Client: An isoleucine juts from a helix of TraR, a conjugal transfer protein from Pseudoalteromonas, amid largely polar neighbours. What does this surface ask of a 73-residue minibinder?

The target sequence is: MHHQKILNDEIAQVKLHILTMLSQSAYPAHQHLIKILNSTANNEWLDCAAQKLGPEYALLINRMTKLEAAVSQIEIGQYGYCCDCEEKISAKLLEQDPAIQRCTKCAS

The starting binder is: SAIEELRRVLERLEEIPDIPEPIEREASRLRSIYRIMRVGGSESGLSSYEKEWLDIGLKRLERYIRRKEREAQ

Predicted structure:
Amino acid sequence: MHHQKILNDEIAQVKLHILTMLSQSAYPAHQHLIKILNSTANNEWLDCAAQKLGPEYALLINRMTKLEAAVSQIEIGQYGYCCDCEEKISAKLLEQDPAIQRCTKCAS
Amino acid sequence: SAIEELRRVLERLEEIPDIPEPIEREASRLRSIYRIMRVGGSESGLSSYEKEWLDIGLKRLERYIRRKEREAQ
Repeated sequence: MHHQKILNDEIAQVKLHILTMLSQSAYPAHQHLIKILNSTANNEWLDCAAQKLGPEYALLINRMTKLEAAVSQIEIGQYGYCCDCEEKISAKLLEQDPAIQRCTKCAS
Repeated sequence: SAIEELRRVLERLEEIPDIPEPIEREASRLRSIYRIMRVGGSESGLSSYEKEWLDIGLKRLERYIRRKEREAQ
């Protein structure tokens, strides 16, 4: 349960970062995107954002993807294992990045 | 091929009852990705977001399926 709260807190922070960037944009279309995203259900939010946002948001979208994947893996009992080799990811790595999907060997 | 591997994984999932919501959501994403790849004939038509979900989601979904198939034996 500890990792799930950390992951959910970061999800909220990344969403806020995206919305803040949109609010600071000079493009009127980006102000409309804020309204769309704020009215989008939590389980559809990331897909909607990924579809509608431009490439300047790609790193934030990628981070959200890893965060949501990690939350899902906690819910189904697969959190903390490498997606490639299935070995347990060290506690040290999980403390450094709770959304990590790969062990050191498979990440290289 | 990734298209055939994805198709087989999605077909295997259909045989598993009582799929939890996170798995249903992942399967829905992967079904949408499968439809795009069928039209385009390859992964080249996928966005970077869709490629990321294919990269990490397919392996994790297949792992879930393997566990459930073992439990059913």

Consultant: Every structure and outcome here is a computed prediction, untested by experiment.

Client: Binder Ile23 rests against that isoleucine, target Ile76, and binder Asp55 pairs with target Arg102. Is the variant with p.Ile23Glu and p.Asp55Ser worse at binding than the start?

Consultant: Yes, it is predicted to be far worse, with no reliable placement on the target. Charging a hydrophobic contact and removing a salt bridge could both contribute.

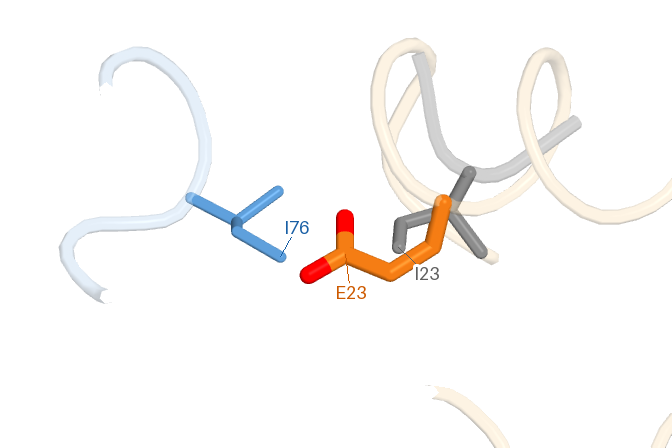
Binder p.Ile23Glu beside target Ile76, with the old side chain gray, the new one orange and the target blue. Only one of the repeated predictions is pictured each time, with dashes for its possible hydrogen bonds; the text goes by what most predictions agree on, which may be fewer bonds.

Client: Binder Glu21 grazes target Asn43, while binder Tyr49 covers target Leu46, Asp47, Ala50 and Ile61. Do p.Glu21Lys and p.Tyr49Asn improve recognition?

Consultant: No, predicted recognition worsens greatly. Lys21 finds no stable partner, and Asn49 touches target Ile61 and hydrogen-bonds to Thr65. Leaving much of that patch uncovered may be costly.

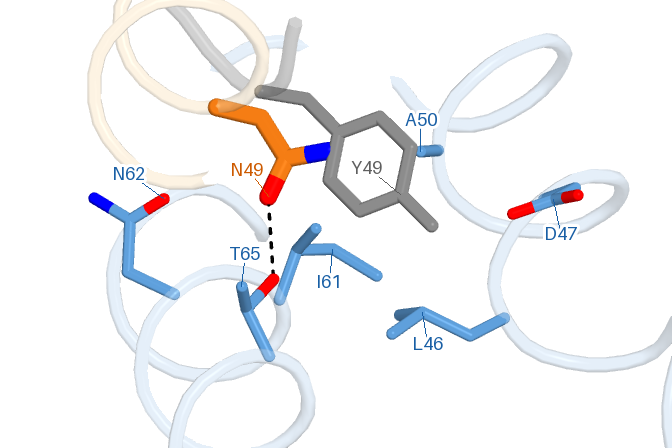
Binder p.Tyr49Asn near target Leu46, Asp47, Ala50, Ile61 and Thr65.

Client: Binder Pro22 meets target Ser72, Glu75 and Ile76, and binder Trp53 lies on target Thr65 and Ala69. Can p.Pro22Ala with p.Trp53Tyr be considered beneficial?

Consultant: No, the pair is modelled as highly detrimental. Ala22 keeps only target Glu75, and Tyr53 only target Thr65. The smaller side chains probably fill the interface less well.

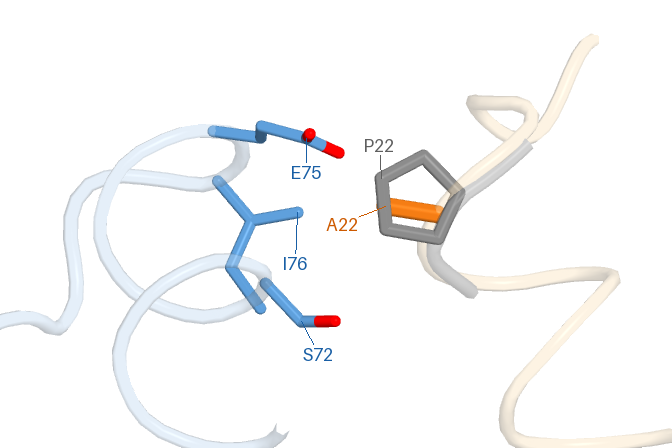
Binder p.Pro22Ala near target Ser72, Glu75 and Ile76.

Client: Binder Arg60 hydrogen-bonds to target Gln73, Gln101 and the Tyr81 backbone. Would a variant combining p.Arg60Ala with p.Trp53Tyr bind less well than the start?

Consultant: Yes, far less well, by prediction. Tyr53 has no lasting contact, and Ala60 offers just a backbone hydrogen bond to target Gln78. Two anchors on the binder's third helix appear lost together.

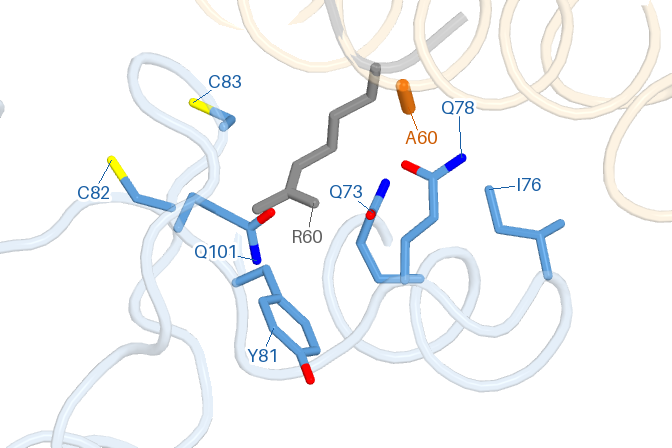
Binder p.Arg60Ala near target Gln73, Gln78, Tyr81 and Gln101.

Client: Binder Tyr49 also hydrogen-bonds to target Asp47, and Asp55 has its bridge to target Arg102. Do p.Tyr49Lys and p.Asp55Thr reduce affinity?

Consultant: Yes, computed affinity falls sharply, and no trustworthy arrangement emerges. Lysine presumably cannot replace the ring's broad surface, and threonine lacks the charge for the bridge.

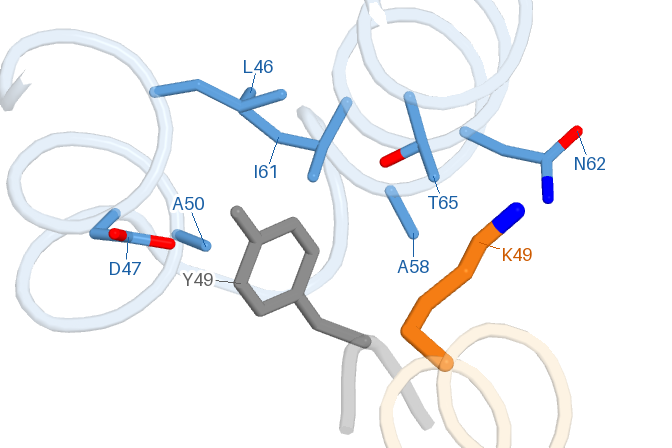
Binder p.Tyr49Lys, overlaid on the earlier pose, near target Leu46, Asp47, Ala50 and Ile61.

Client: Binder Gly57 has no stable contact, while Arg60 holds its network around target Gln73. Are p.Gly57Gln and p.Arg60Ala bad news for binding?

Consultant: No, the prediction is good news, and both carry forward in the best design so far. Gln57 rests on target Ala69 and hydrogen-bonds to Ser72 and Gln73, while Ala60 hardly reaches the target. Binder Arg25 gains a salt bridge to target Glu75, though Asp55 loses its own. Glutamine may take over the arginine's polar role from one helical turn away, but neither substitution is tested alone.

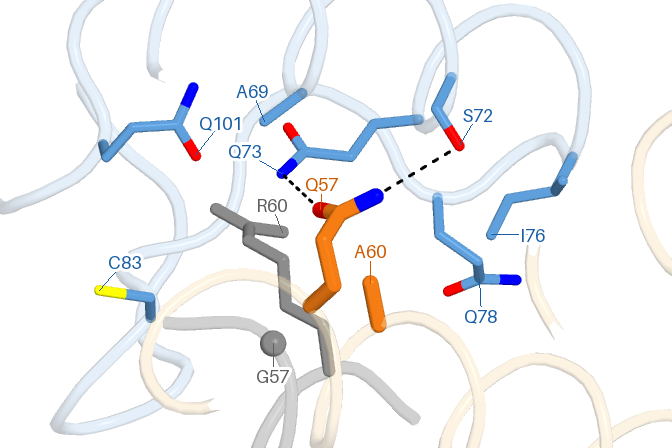
Binder p.Gly57Gln and p.Arg60Ala near target Ala69, Ser72, Gln73 and Gln78.

Client: In that design, binder Arg29 pairs with target Glu68, and binder Leu61 brushes target Ile76. Do p.Arg29Leu and p.Leu61Gly improve recognition?

Consultant: No, modelled recognition is much worse, with no dependable pose. Leucine cannot form the salt bridge, and glycine may loosen the third helix.

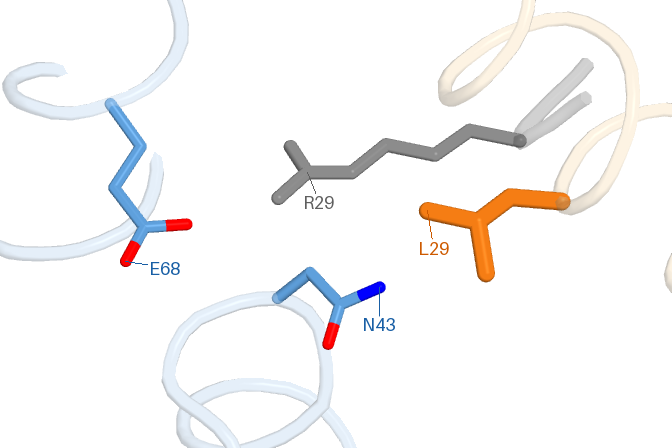
Binder p.Arg29Leu near target Asn43 and Glu68.

Client: Binder Trp53 now spans target Thr65, Glu68 and Ala69, and binder Tyr64 skims target Ile76 and Gln78. Are p.Trp53Leu and p.Tyr64Trp beneficial for engagement?

Consultant: No, they are predicted to be detrimental. Trp64 settles against target Ile76 and Gln78, but Leu53 makes only faint contact, and binder Gln57 loses target Ala69 and Ser72. Extra packing at the edge apparently cannot repay losses at the centre.

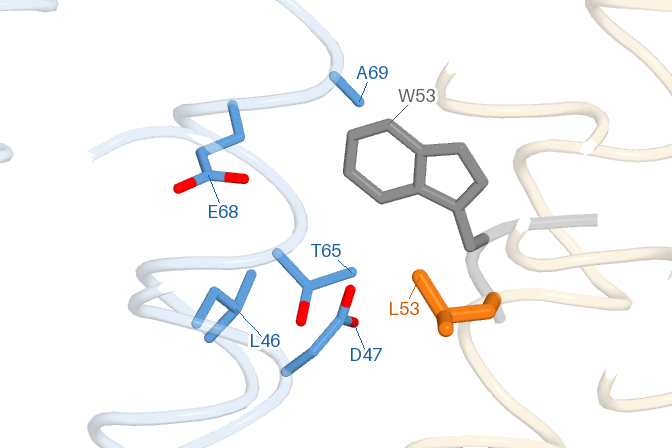
Binder p.Trp53Leu near target Asp47, Thr65, Glu68 and Ala69.

Client: Binder Arg63 engages target Gln78, Tyr81 and Glu86, Tyr49 bonds to target Asp47, and Leu61 borders target Ile76. Would p.Tyr49Phe, p.Leu61Asp and p.Arg63Leu give weaker binding than the best design so far?

Consultant: Yes, much weaker binding is expected. Phe49 keeps hydrophobic contacts but loses target Asp47, Asp61 has no steady partner, and Leu63 meets target Glu86 without a salt bridge. The missing polar bonds may explain it.

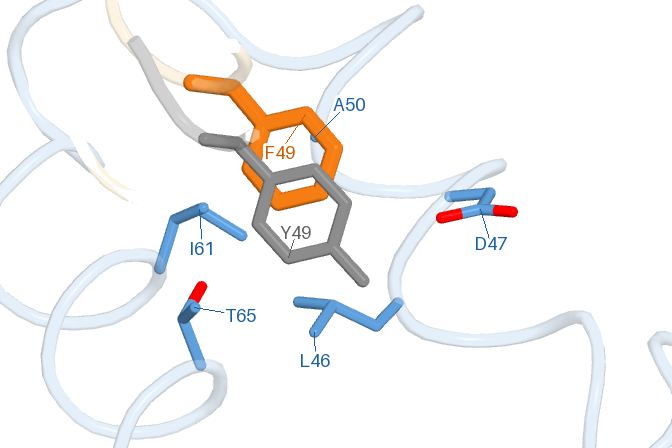
Binder p.Tyr49Phe near target Leu46, Asp47, Ala50 and Ile61.

Client: Binder Gln57 bonds to target Ser72 and Gln73, while binder Tyr64 and Arg67 just reach target Gln78. Do p.Gln57Met, p.Tyr64Gln and p.Arg67Lys reduce affinity?

Consultant: No, predicted affinity seems steady, and the substitutions are not kept. Met57 lies against target Ala69 and Gln73 without hydrogen bonds, Gln64 bonds to target Gln78 and the Ile76 backbone, and Lys67 is free. Gains and losses may cancel.

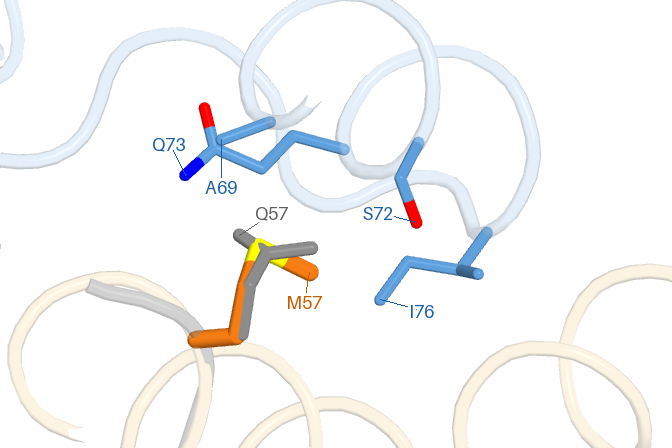
Binder p.Gln57Met near target Ala69, Ser72 and Gln73.

Client: Binder Arg35 has no regular target partner, whereas Trp53 covers target Thr65, Glu68 and Ala69. Is the variant with p.Arg35Glu and p.Trp53Tyr a worse binder?

Consultant: Yes, far worse in the prediction. Glu35 remains unengaged, Tyr53 retains only target Thr65, and binder Gln57 loses its bond to target Ser72. The smaller ring is again a suspect, although the charge reversal could also matter.

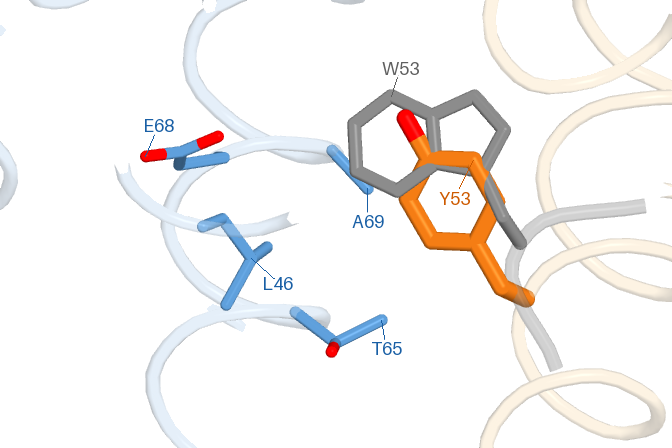
Binder p.Trp53Tyr near target Thr65, Glu68 and Ala69.

Client: Binder Pro22 touches target Glu75, Glu52 pairs with target Arg102, and Lys59 contacts target Glu86 and the Asp84 backbone. Do p.Pro22Val, p.Glu52Ile and p.Lys59Gln confer better recognition?

Consultant: No, computed recognition worsens markedly. Val22 shifts to target Ser72, Ile52 leans on target Asn62 and Thr65, and Gln59 scarcely makes contact. The new packing seems a poor exchange for the charged side chains' bonds.

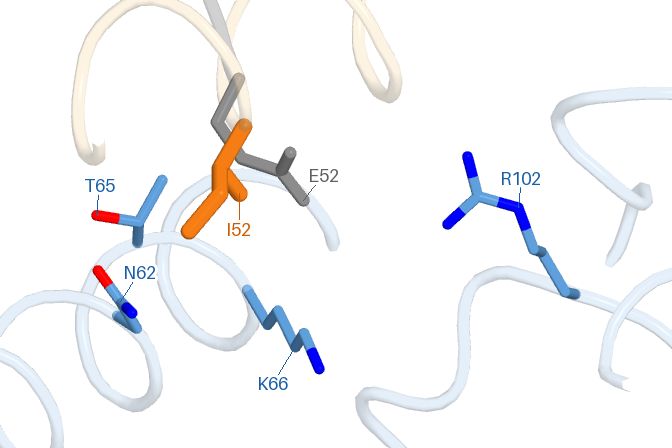
Binder p.Glu52Ile near target Asn62, Thr65 and Arg102.

Client: Binder Tyr49 sits over target Asp47, Arg63 bridges to target Glu86, and Arg67 grazes target Gln78. Can p.Tyr49Arg, p.Arg63Ile and p.Arg67Glu be regarded as beneficial?

Consultant: No, they are modelled as strongly detrimental, even though Arg49 forms salt bridges with target Asp47 and Glu68. Ile63 keeps packing but no polar bonds, and Glu67 has no stable contact. Losing positive charge near target Asp84 and Glu86 may outweigh the gains.

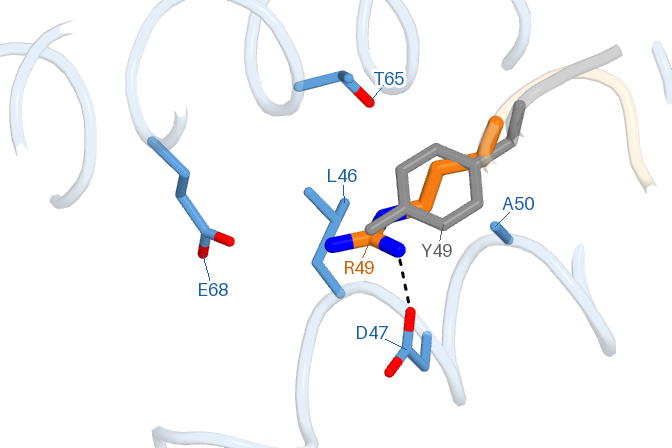
Binder p.Tyr49Arg near target Leu46, Asp47, Ala50 and Glu68.

Client: Binder Glu26 hydrogen-bonds to target Ser72, and binder Arg63 and Arg66 both pair with target Glu86. Would the variant with p.Glu26Gln, p.Arg63Met and p.Arg66Lys bind less well?

Consultant: Yes, it is expected to bind far less well. Lys66 preserves its salt bridge, but Met63 only packs, and Gln26 hardly reaches target Ser72. Binder Trp53 and Gln57 also slip off target Ala69, suggesting that the disturbance spreads to the centre.

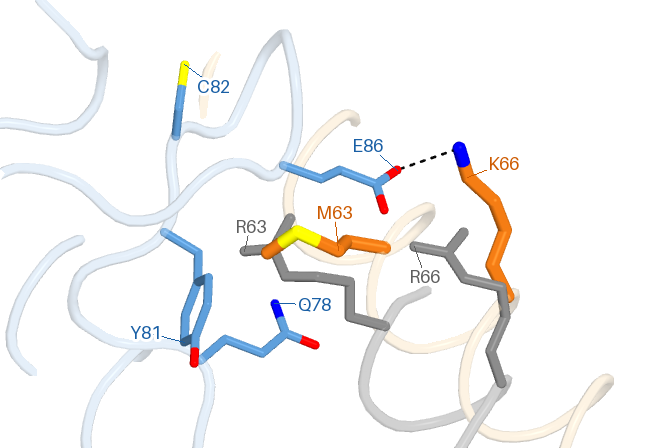
Binder p.Arg63Met and p.Arg66Lys near target Gln78, Tyr81 and Glu86.

Client: Binder Ile23 meets target Ile76, Glu26 target Ser72, and Lys59 target Asp84 and Glu86. Do p.Ile23Tyr, p.Glu26Asp and p.Lys59Phe lower affinity?

Consultant: Yes, predicted affinity decreases. Tyr23 and Asp26 keep those partners, while Phe59 lies on target Cys83 and Glu86 without the backbone bond. Binder Trp53 loses target Glu68 and Ala69, perhaps because the added rings shift the fit.

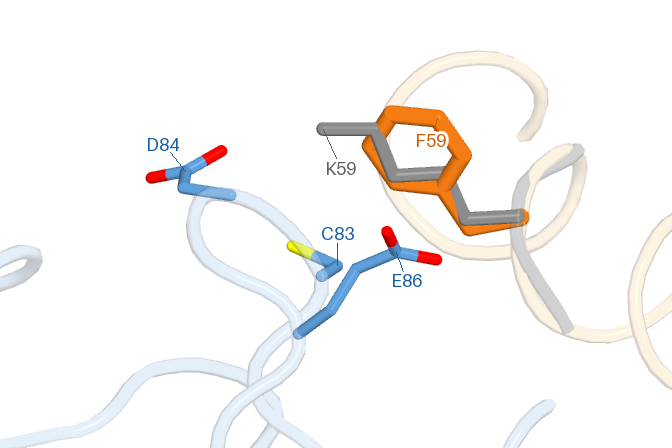
Binder p.Lys59Phe near target Cys83, Asp84 and Glu86.

Client: Binder Ser47, in a loop, has no settled contact. Binder Ile23 touches target Ile76, and Tyr49 covers target Leu46, Asp47, Ala50 and Thr65. Are p.Ile23Val, p.Ser47Met and p.Tyr49Asn bad news for binding?

Consultant: No, they are predicted to be good news, and all three are kept. Val23 still meets target Ile76, binder Met47 lies across target Asp47, Ala50 and Gln51, and Asn49 hydrogen-bonds to target Asp47 and touches Ala50. Asn49 also appears in a much poorer variant, so methionine may supply packing that the lost ring would otherwise provide, though the two variants differ elsewhere too.

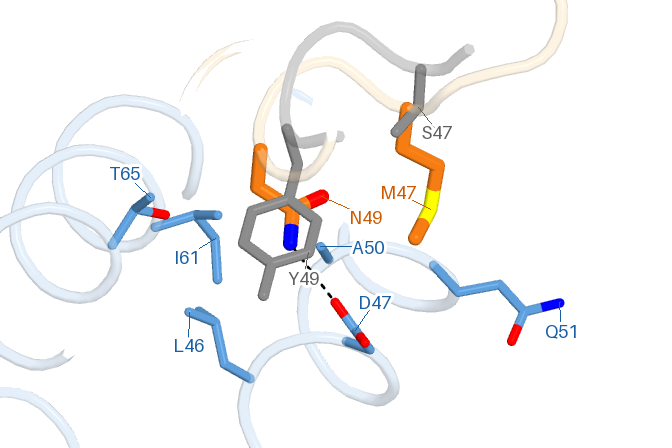
Binder p.Tyr49Asn and p.Ser47Met near target Asp47, Ala50 and Gln51.

Client: Which design is best overall?

Consultant: That one, which combines p.Ile23Val, p.Ser47Met, p.Tyr49Asn, p.Gly57Gln and p.Arg60Ala. It is predicted to be far better than the start, with a confidently modelled interface, although binder Glu50 sits near the like charge of target Asp47.

Its sequence is: SAIEELRRVLERLEEIPDIPEPVEREASRLRSIYRIMRVGGSESGLMSNEKEWLDIQLKALERYIRRKEREAQ

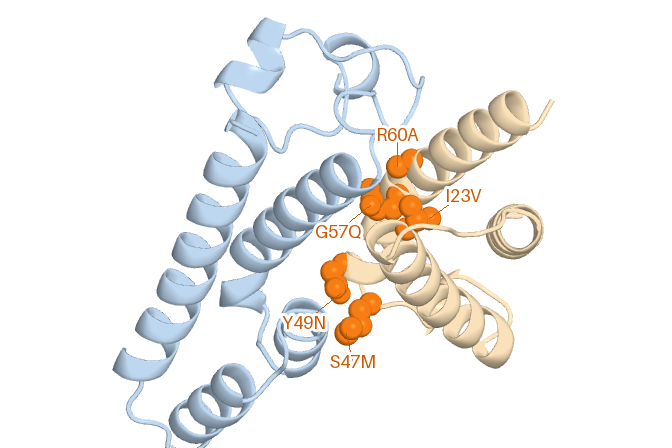
The whole final complex, with the target pale blue, the binder pale orange and side chains that differ from the start as orange spheres.

Client: So what does this target want from a binder?

Consultant: The substitutions come in groups, so each position's role is an inference. At the centre, the predictions favor binder Trp53 over target Ala69, with Gln57 bonding to target Ser72 and Gln73, accompanied by a small Ala60. Methionine at 57 appears tolerable in one combination. They also favor an aliphatic side chain at binder position 23 against target Ile76. Around target Asp47 and Ala50, they favor packing plus a hydrogen bond, from binder Tyr49 or from Met47 with Asn49.

At the rim, they favor complementary charges: binder Arg25 and Arg29 facing acids on the target's helices, Glu52 facing target Arg102, and Lys59, Arg63 and Arg66 around target Glu86. They argue against shrinking binder Trp53, replacing Arg63 or the other charged partners with hydrophobic residues, and removing the Tyr49 ring without covering its patch another way.